The starting design is a 65-residue minibinder that lays two helices against a mostly helical face of its target, a SAV-6107-like HEPN domain-containing protein from Nocardioides. Every structure described here, and every judgement about binding, is computed rather than measured.

Target sequence: MSTLPPALSSALQALDHALDSPRRSGVALGNWRWVVRQRITQVREGLVGEAAGSDDGWLAARGGAAFRERNALLARLGTLGPQVLETPDVEATRVEAKRLVLDIHRHVQQTHDRTPRGGRLEHDGAE

Starting binder: NEESNGALMLLEEDLRSYQRKLKRAEKAGKKELAYQYSEFVKKTEKAIERVKKRIAREEAEEAAA

Predicted complex (target, then binder):
Amino acid sequence: MSTLPPALSSALQALDHALDSPRRSGVALGNWRWVVRQRITQVREGLVGEAAGSDDGWLAARGGAAFRERNALLARLGTLGPQVLETPDVEATRVEAKRLVLDIHRHVQQTHDRTPRGGRLEHDGAE
Amino acid sequence: NEESNGALMLLEEDLRSYQRKLKRAEKAGKKELAYQYSEFVKKTEKAIERVKKRIAREEAEEAAA
Repeated sequence: MSTLPPALSSALQALDHALDSPRRSGVALGNWRWVVRQRITQVREGLVGEAAGSDDGWLAARGGAAFRERNALLARLGTLGPQVLETPDVEATRVEAKRLVLDIHRHVQQTHDRTPRGGRLEHDGAE
Repeated sequence: NEESNGALMLLEEDLRSYQRKLKRAEKAGKKELAYQYSEFVKKTEKAIERVKKRIAREEAEEAAA
């Protein structure tokens, strides 16, 4: 029972779990690369979807902090996706991905708290 | 090398997916989304280059043996 958006929360948990799976060599490593790449894609789409309801200039108008943080996280995901598939430095990549999971979780938690600031209905808040 | 070829195949699938999403974002006028997908395209292209160079090196080493 998470306070995060359900799709993104599920994707983050799945990515974190996949990062801990067996990855020693051979088939296990190949499977690990594939599963982790799938989970990174799911997290990326969830994070993009978090902002999809407001795709005009509102992010820039908000002063940019949450927008810049989201874009920095998306940049890290974009680097890790290909990296997971081809890196010889598997454990370094896994550690980097674990950190990213934590940073995304923190971002979404903070953004969730701030997005409903003021308690107003959203612009598309028809009943 | 099967591992390198497998990685290349998956990276090329990702590249095509990002390119389609970039085109859609551009047609929709979604500038921020288009920027994000253009960055994903660039990073994926760089990874493809690295893997292609690795495959070429592996083939040259095999031919030299």

On the binder's first helix, Leu10 and Leu11 cover a patch formed by the target's Trp34, Pro82 and Leu85, while Glu3, Asp14 and Lys21 form salt bridges with the target's Arg33, Arg37 and Glu45, respectively. The second helix runs from the target's Phe67, past Leu74 and Gly78, to Glu86. Each mutant is made from, and compared with, the current lead, which at first is this design.

## Mutant 1: A47Q

Ala47, on the binder's second helix, only grazes the target's Pro82 and Glu86. What happens when it becomes a longer, polar glutamine?

Result: A large predicted loss. The model no longer places the binder with confidence, so there are no new contacts to read. The space between the helices may be too tight for glutamine.

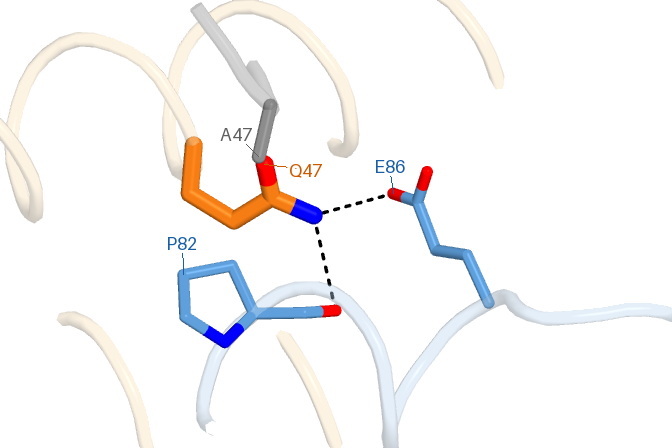
A47Q near the target's Pro82 and Glu86, with the old side chain in gray, the new one in orange and target residues in blue. Throughout, dashed lines are the polar contacts of just the one model drawn; the text goes by what most predictions agree on, which may be fewer bonds.

## Mutant 2: E32K

The binder's Glu32 rests against the target's Phe67. Lysine is also long and flexible, but oppositely charged. How does the reversal fare?

Result: The mutant is far less likely to bind, by the model, and has no reliable placement. One plausible cause is repulsion from the target's nearby Arg70.

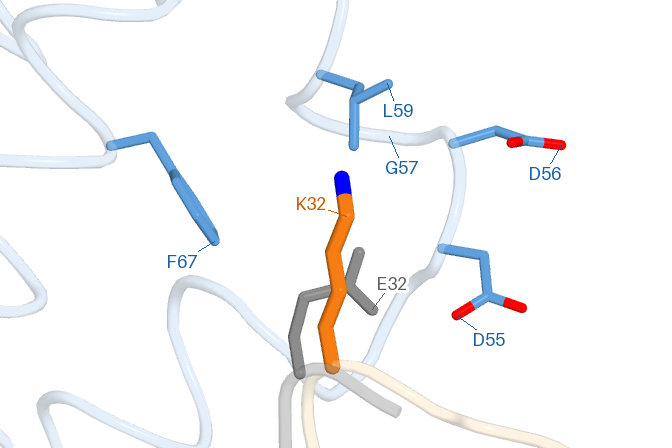
E32K with the target's Asp55, Asp56, Leu59 and Phe67.

## Mutant 3: K31T + K43T

The binder's Lys31 has no lasting contact with the target. Its Lys43 lies over the target's Gly78 and Thr79 and hydrogen-bonds to the backbone of Ala75. What do two short threonines do here?

Result: The pair is expected to hurt. Thr31 also stays clear of the target. Thr43 touches Gly78 and bonds to its backbone but does not reach Ala75 or Thr79, while the binder's Ala47 settles against Pro82. Threonine's branched shape is less suited to a helix, which could matter at either position, and the two mutations cannot be separated.

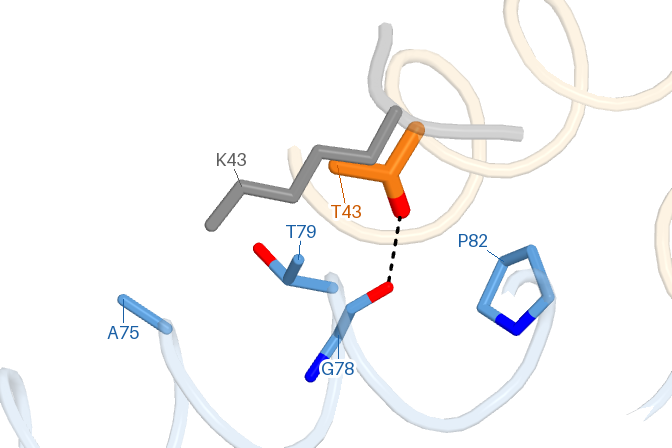
K43T with the target's Ala75, Gly78, Thr79 and Pro82.

## Mutant 4: M9I + E32D

Met9, on the binder's first helix, makes no consistent target contact, and Glu32 leans on the target's Phe67. What follows from exchanging one hydrophobic residue for another and shortening the acid by a carbon?

Result: A predicted gain, and both mutations enter the current lead. Ile9 stays out of the interface, while Asp32 keeps the Phe67 contact and adds a salt bridge to the target's Arg70. The shorter acid may hold its charge in a better place, although a contribution from Ile9 cannot be excluded.

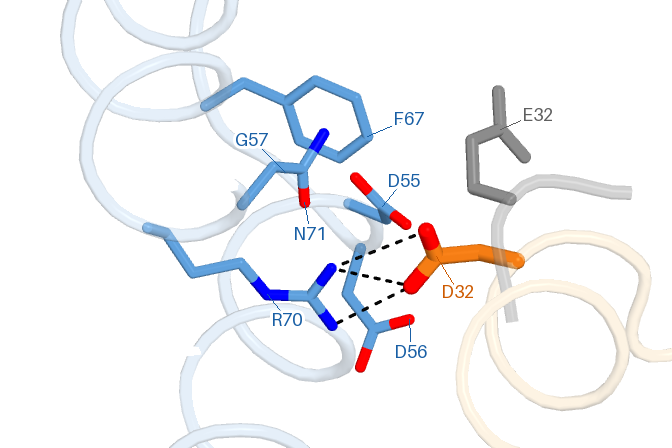
E32D with the target's Phe67, Arg70 and Asn71.

## Mutant 5: Q36F

In the current lead, the binder's Gln36 hydrogen-bonds to the target's Asn71 and touches Leu74. How does a nonpolar aromatic ring compare?

Result: The mutation is expected to hurt badly. Phe36 contacts the target's Val48, Asn71 and Leu74, but cannot make the hydrogen bond. Elsewhere, Asp32 loses its salt bridge to Arg70, and the binder's Arg54 loses its bond to the backbone of Glu86. Changes at both ends suggest that this ring fits only by shifting the helix.

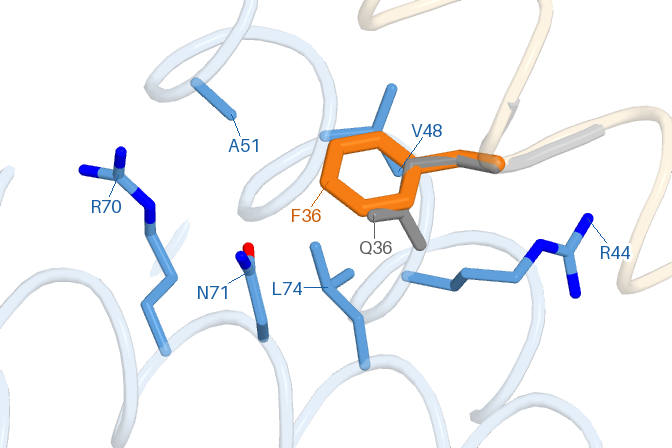
Q36F with the target's Val48, Arg70, Asn71 and Leu74.

## Mutant 6: D32N + A47G

The binder's Asp32 touches the target's Phe67 and pairs with Arg70, while Ala47 sits lightly by Pro82 and Glu86. What comes of removing a charge from one and a methyl group from the other?

Result: By the model, binding becomes less likely. Asn32 gives up both partners and meets the target's Trp58 instead. Gly47 remains marginal, and the binder's Lys43 gains a hydrogen bond to Thr79. The missing salt bridge fits a preference for acid at position 32, but glycine also tends to loosen helices, so either mutation could be responsible.

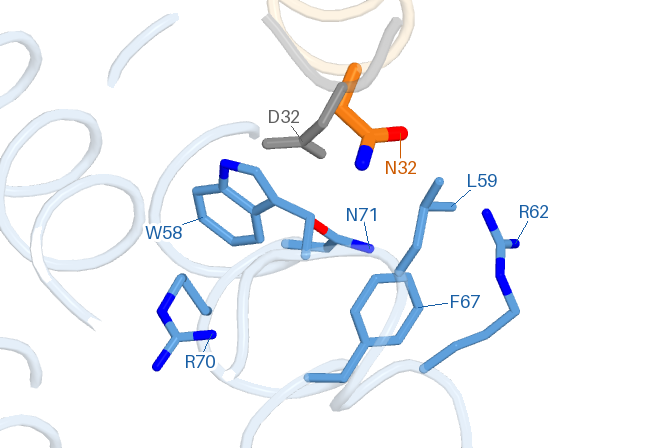
D32N with the target's Trp58, Phe67, Arg70 and Asn71.

## Mutant 7: Q36W

The binder's Gln36 still bonds to the target's Asn71 and lies against Leu74. What does tryptophan, the largest side chain, do in its place?

Result: It is expected to help, and Q36W joins the current lead. Trp36 spreads across the target's Val48, Asn71, Leu74 and Ala75. The Glu3 bridge to Arg33 and the Asp32 contact with Phe67 disappear, and Lys43 moves its hydrogen bond from Ala75 to Thr79.

Since phenylalanine fared so poorly, aromatic character alone is not the explanation. Tryptophan covers more surface and, like glutamine, can donate a hydrogen bond, which may suit a site bordered by Asn71.

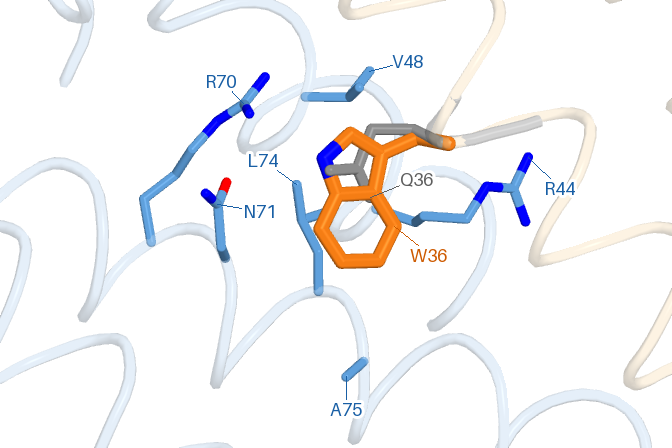
Q36W with the target's Val48, Asn71, Leu74 and Ala75.

## Mutant 8: L10Q

The binder's Leu10 nestles against the target's Trp34 and Leu85. What is the effect of a polar side chain of similar size?

Result: The model predicts a loss. Gln10 still touches Leu85 but leaves Trp34. An amide gives up favorable contact with water when buried, and this oily patch probably offers little in return.

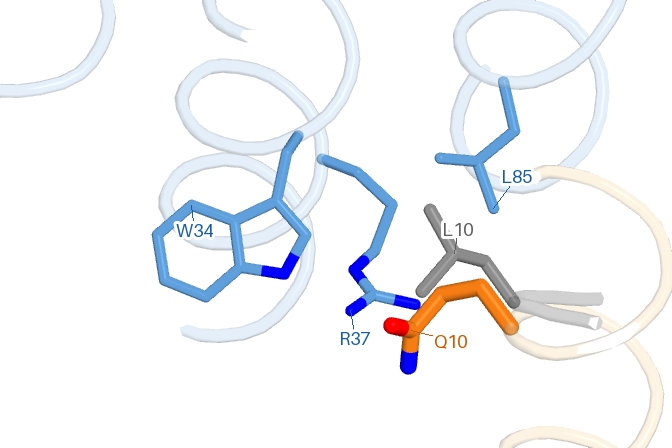
L10Q with the target's Trp34, Arg37 and Leu85.

## Mutant 9: Y18D

Tyr18, on the binder's first helix, lies against the target's Arg44 and hydrogen-bonds to it. How does a small acid compare with the ring?

Result: The mutant is more likely to bind, by the model, and becomes the current lead. Asp18 forms a salt bridge with Arg44, and the Glu3 bridge to Arg33 returns. Charge pairing seems to serve this arginine better than a ring does, perhaps also by offsetting the binder's positive Lys21 close by.

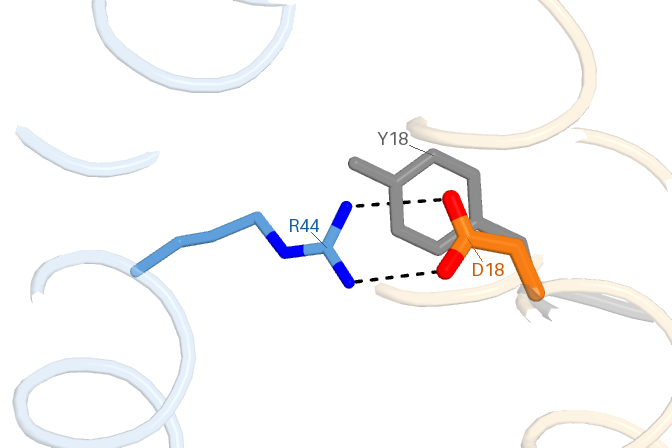
Y18D with the target's Arg44.

## Mutant 10: E3Q

Near the start of the binder, Glu3 pairs with the target's Arg33. Glutamine keeps the shape without the charge. What difference does that make?

Result: The prediction hardly moves, and the current lead keeps Glu3. Gln3 merely brushes the target's Gly26 and Arg33. A salt bridge at the edge of an interface competes with water and may be worth little.

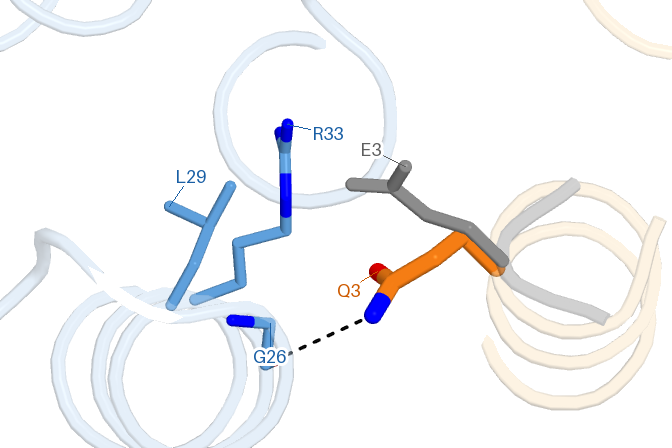
E3Q with the target's Gly26, Leu29 and Arg33.

## Mutant 11: D14N

The binder's Asp14 sits against the target's Arg37 and forms a salt bridge with it. What happens when this acid becomes an amide?

Result: Predicted binding is about the same, so Asp14 stays. Asn14 has only faint contact with Arg37 and Leu85. The bridge appears dispensable, though the contacts do not reveal why it matters so little.

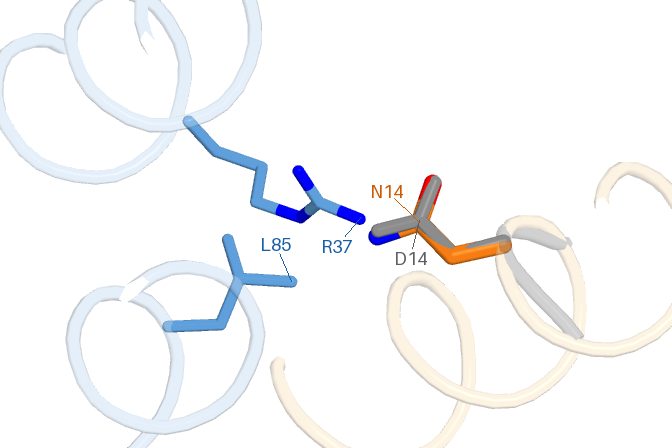
D14N with the target's Arg37 and Leu85.

## Mutant 12: Y37W

The binder's Tyr37 rests on the target's Glu45 and hydrogen-bonds to it. How does a larger ring with a different donor fare?

Result: This exchange is expected to hurt. Trp37 contacts Arg44 and Glu45 without the hydrogen bond. Small shifts follow: the binder's Leu10 backbone bonds to Arg37, Ala47 meets Pro82, and Lys43 no longer rests on Thr79. Tyrosine's hydroxyl probably reaches the glutamate in a way that tryptophan's ring nitrogen cannot.

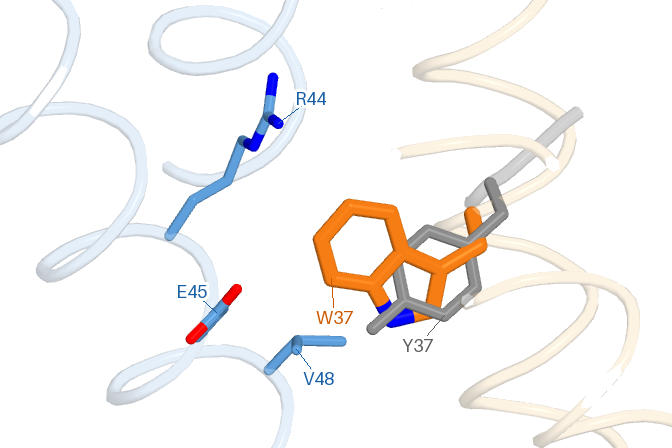
Y37W with the target's Arg44, Glu45 and Val48.

## Mutant 13: Y37F + F40L

Tyr37 bonds to the target's Glu45, and the binder's Phe40, a helical turn away, lies against Arg44 and Gly78. What follows when one loses its hydroxyl and the other trades its ring for leucine?

Result: The predicted loss is large, and the model finds no dependable arrangement for the complex. Phenylalanine cannot supply the hydrogen bond, and leucine may cover Gly78 less well. Their separate shares are unknown.

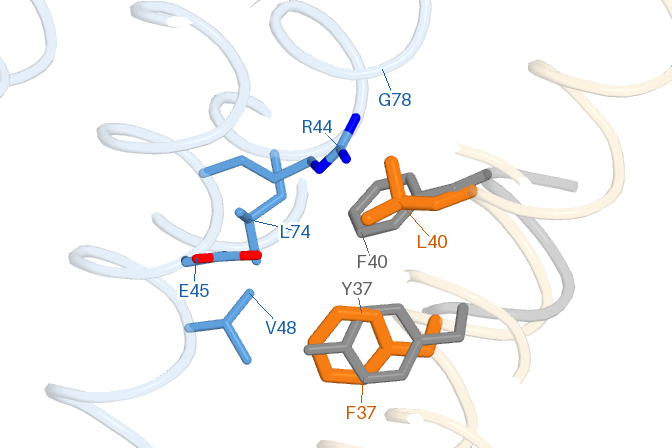
Y37F + F40L with the target's Arg44, Glu45, Leu74 and Gly78.

## Mutant 14: E3R

The binder's Glu3 is salt-bridged to the target's Arg33. What does an arginine do in that position?

Result: Neither a gain nor a loss is predicted, and the current lead stands. Arg3 sits close to the like-charged Arg33, and the binder's Lys43 picks up contact with Ala75. Acid, amide and base all perform similarly here, suggesting an exposed position with little influence.

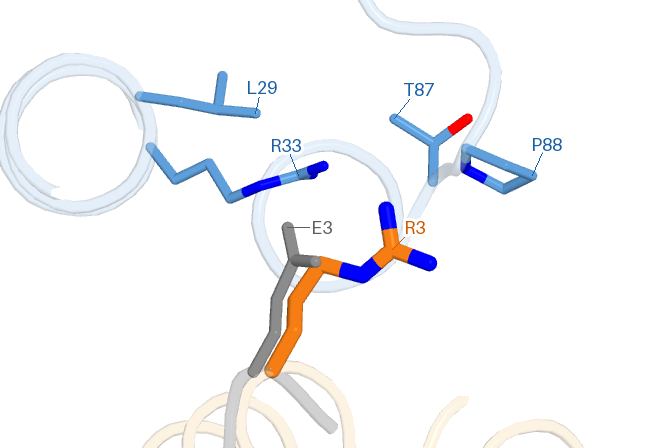
E3R with the target's Leu29, Arg33, Thr87 and Pro88.

## Mutant 15: D18W

The binder's Asp18 pairs with the target's Arg44. How does a broad aromatic surface compare with that charge?

Result: The model finds this mutant less likely to bind. Trp18 touches the target's Thr41, Arg44 and Glu45, and the binder's Glu13 gains a bridge to Arg37, but the pairing with Arg44 is gone. Both tyrosine and tryptophan trail aspartate, so charge apparently counts for more than coverage here.

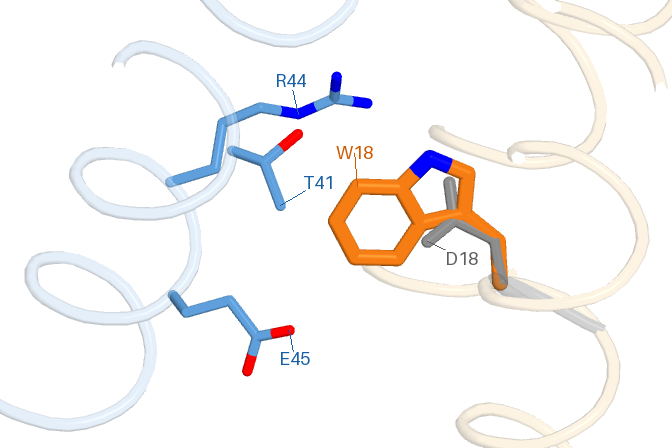
D18W with the target's Thr41, Arg44 and Glu45.

## Mutant 16: F40D

The binder's Phe40 lies between the target's Arg44 and Gly78. What happens if it becomes an acid beside that arginine?

Result: A heavy predicted loss. Asp40 does form a salt bridge with Arg44, but Asp18 loses its own. The first helix also shifts its contacts, with Glu3 leaving Arg33 and Leu10 meeting it. Glycine has no side chain, so it leaves room that a ring can fill and aspartate probably cannot. The new bridge merely replaces an existing one.

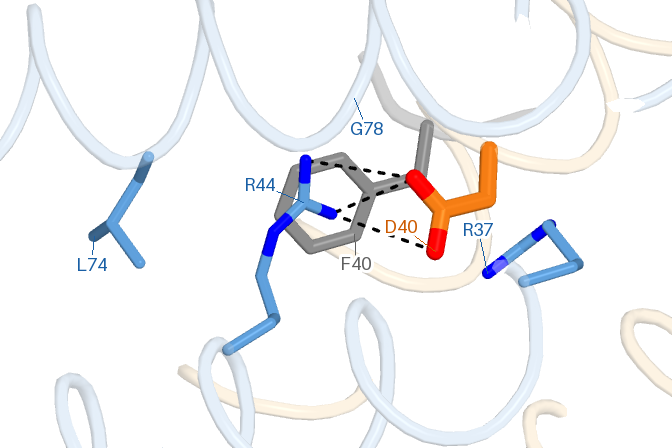
F40D with the target's Arg37, Arg44, Leu74 and Gly78.

## Mutant 17: K43S

The binder's Lys43 stretches over the target's Gly78 and Thr79 and hydrogen-bonds to the latter. What does a small serine change?

Result: The model sees little difference, and Lys43 is retained. Ser43 only skims Gly78, Thr79 and Pro82, while the binder's Ala47 closes in on Pro82. Lysine's reach seems optional, so the predicted loss with K31T + K43T may have come from threonine's shape or from position 31.

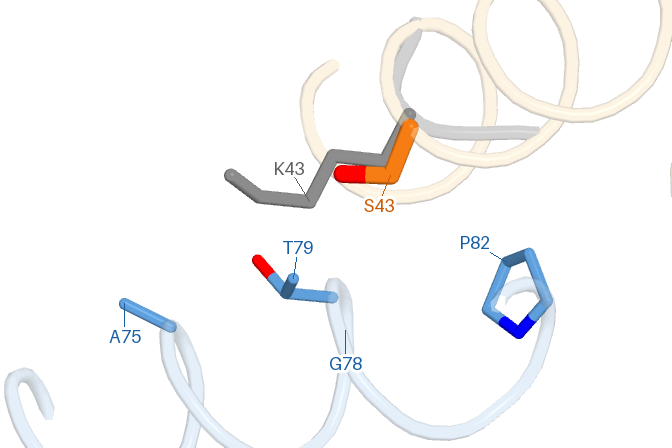
K43S with the target's Ala75, Gly78, Thr79 and Pro82.

## What the target wants from a binder

The best design overall carries M9I + Y18D + E32D + Q36W. It shows a large predicted gain over the start, and its interface is modelled with confidence.

Final binder: NEESNGALILLEEDLRSDQRKLKRAEKAGKKDLAYWYSEFVKKTEKAIERVKKRIAREEAEEAAA

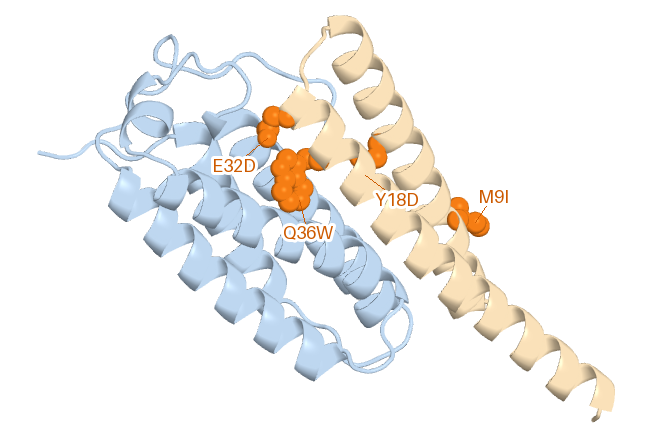
The whole final complex, with the target in pale blue, the binder in pale orange and the side chains that differ from the start as orange spheres.

The predictions favor an aromatic core on the binder's second helix. Trp36 covers the target's Val48, Leu74 and Ala75, and in the final model hydrogen-bonds to Asn71. Tyr37 offers its hydroxyl to Glu45, and Phe40 lies against Arg44 and Gly78. Around this core, they favor a hydrophobic Leu10 against Trp34 and Leu85, aspartate at position 18 for Arg44, and probably aspartate at position 32 for Arg70.

The binder's Leu11, Lys21, Leu33, Arg50, Val51 and Arg54 also touch the target but were never varied, so their worth is untested. Its positions 3, 14 and 43 can give up their polar bonds with little predicted effect.

The predictions argue against glutamine at binder positions 10 and 47, rings at 18, lysine at 32, phenylalanine at 36, tryptophan at 37 and an acid at 40. They favor matching each side chain to its own site, because the same target arginine, Arg44, is best served by an acid at position 18 and a ring at position 40.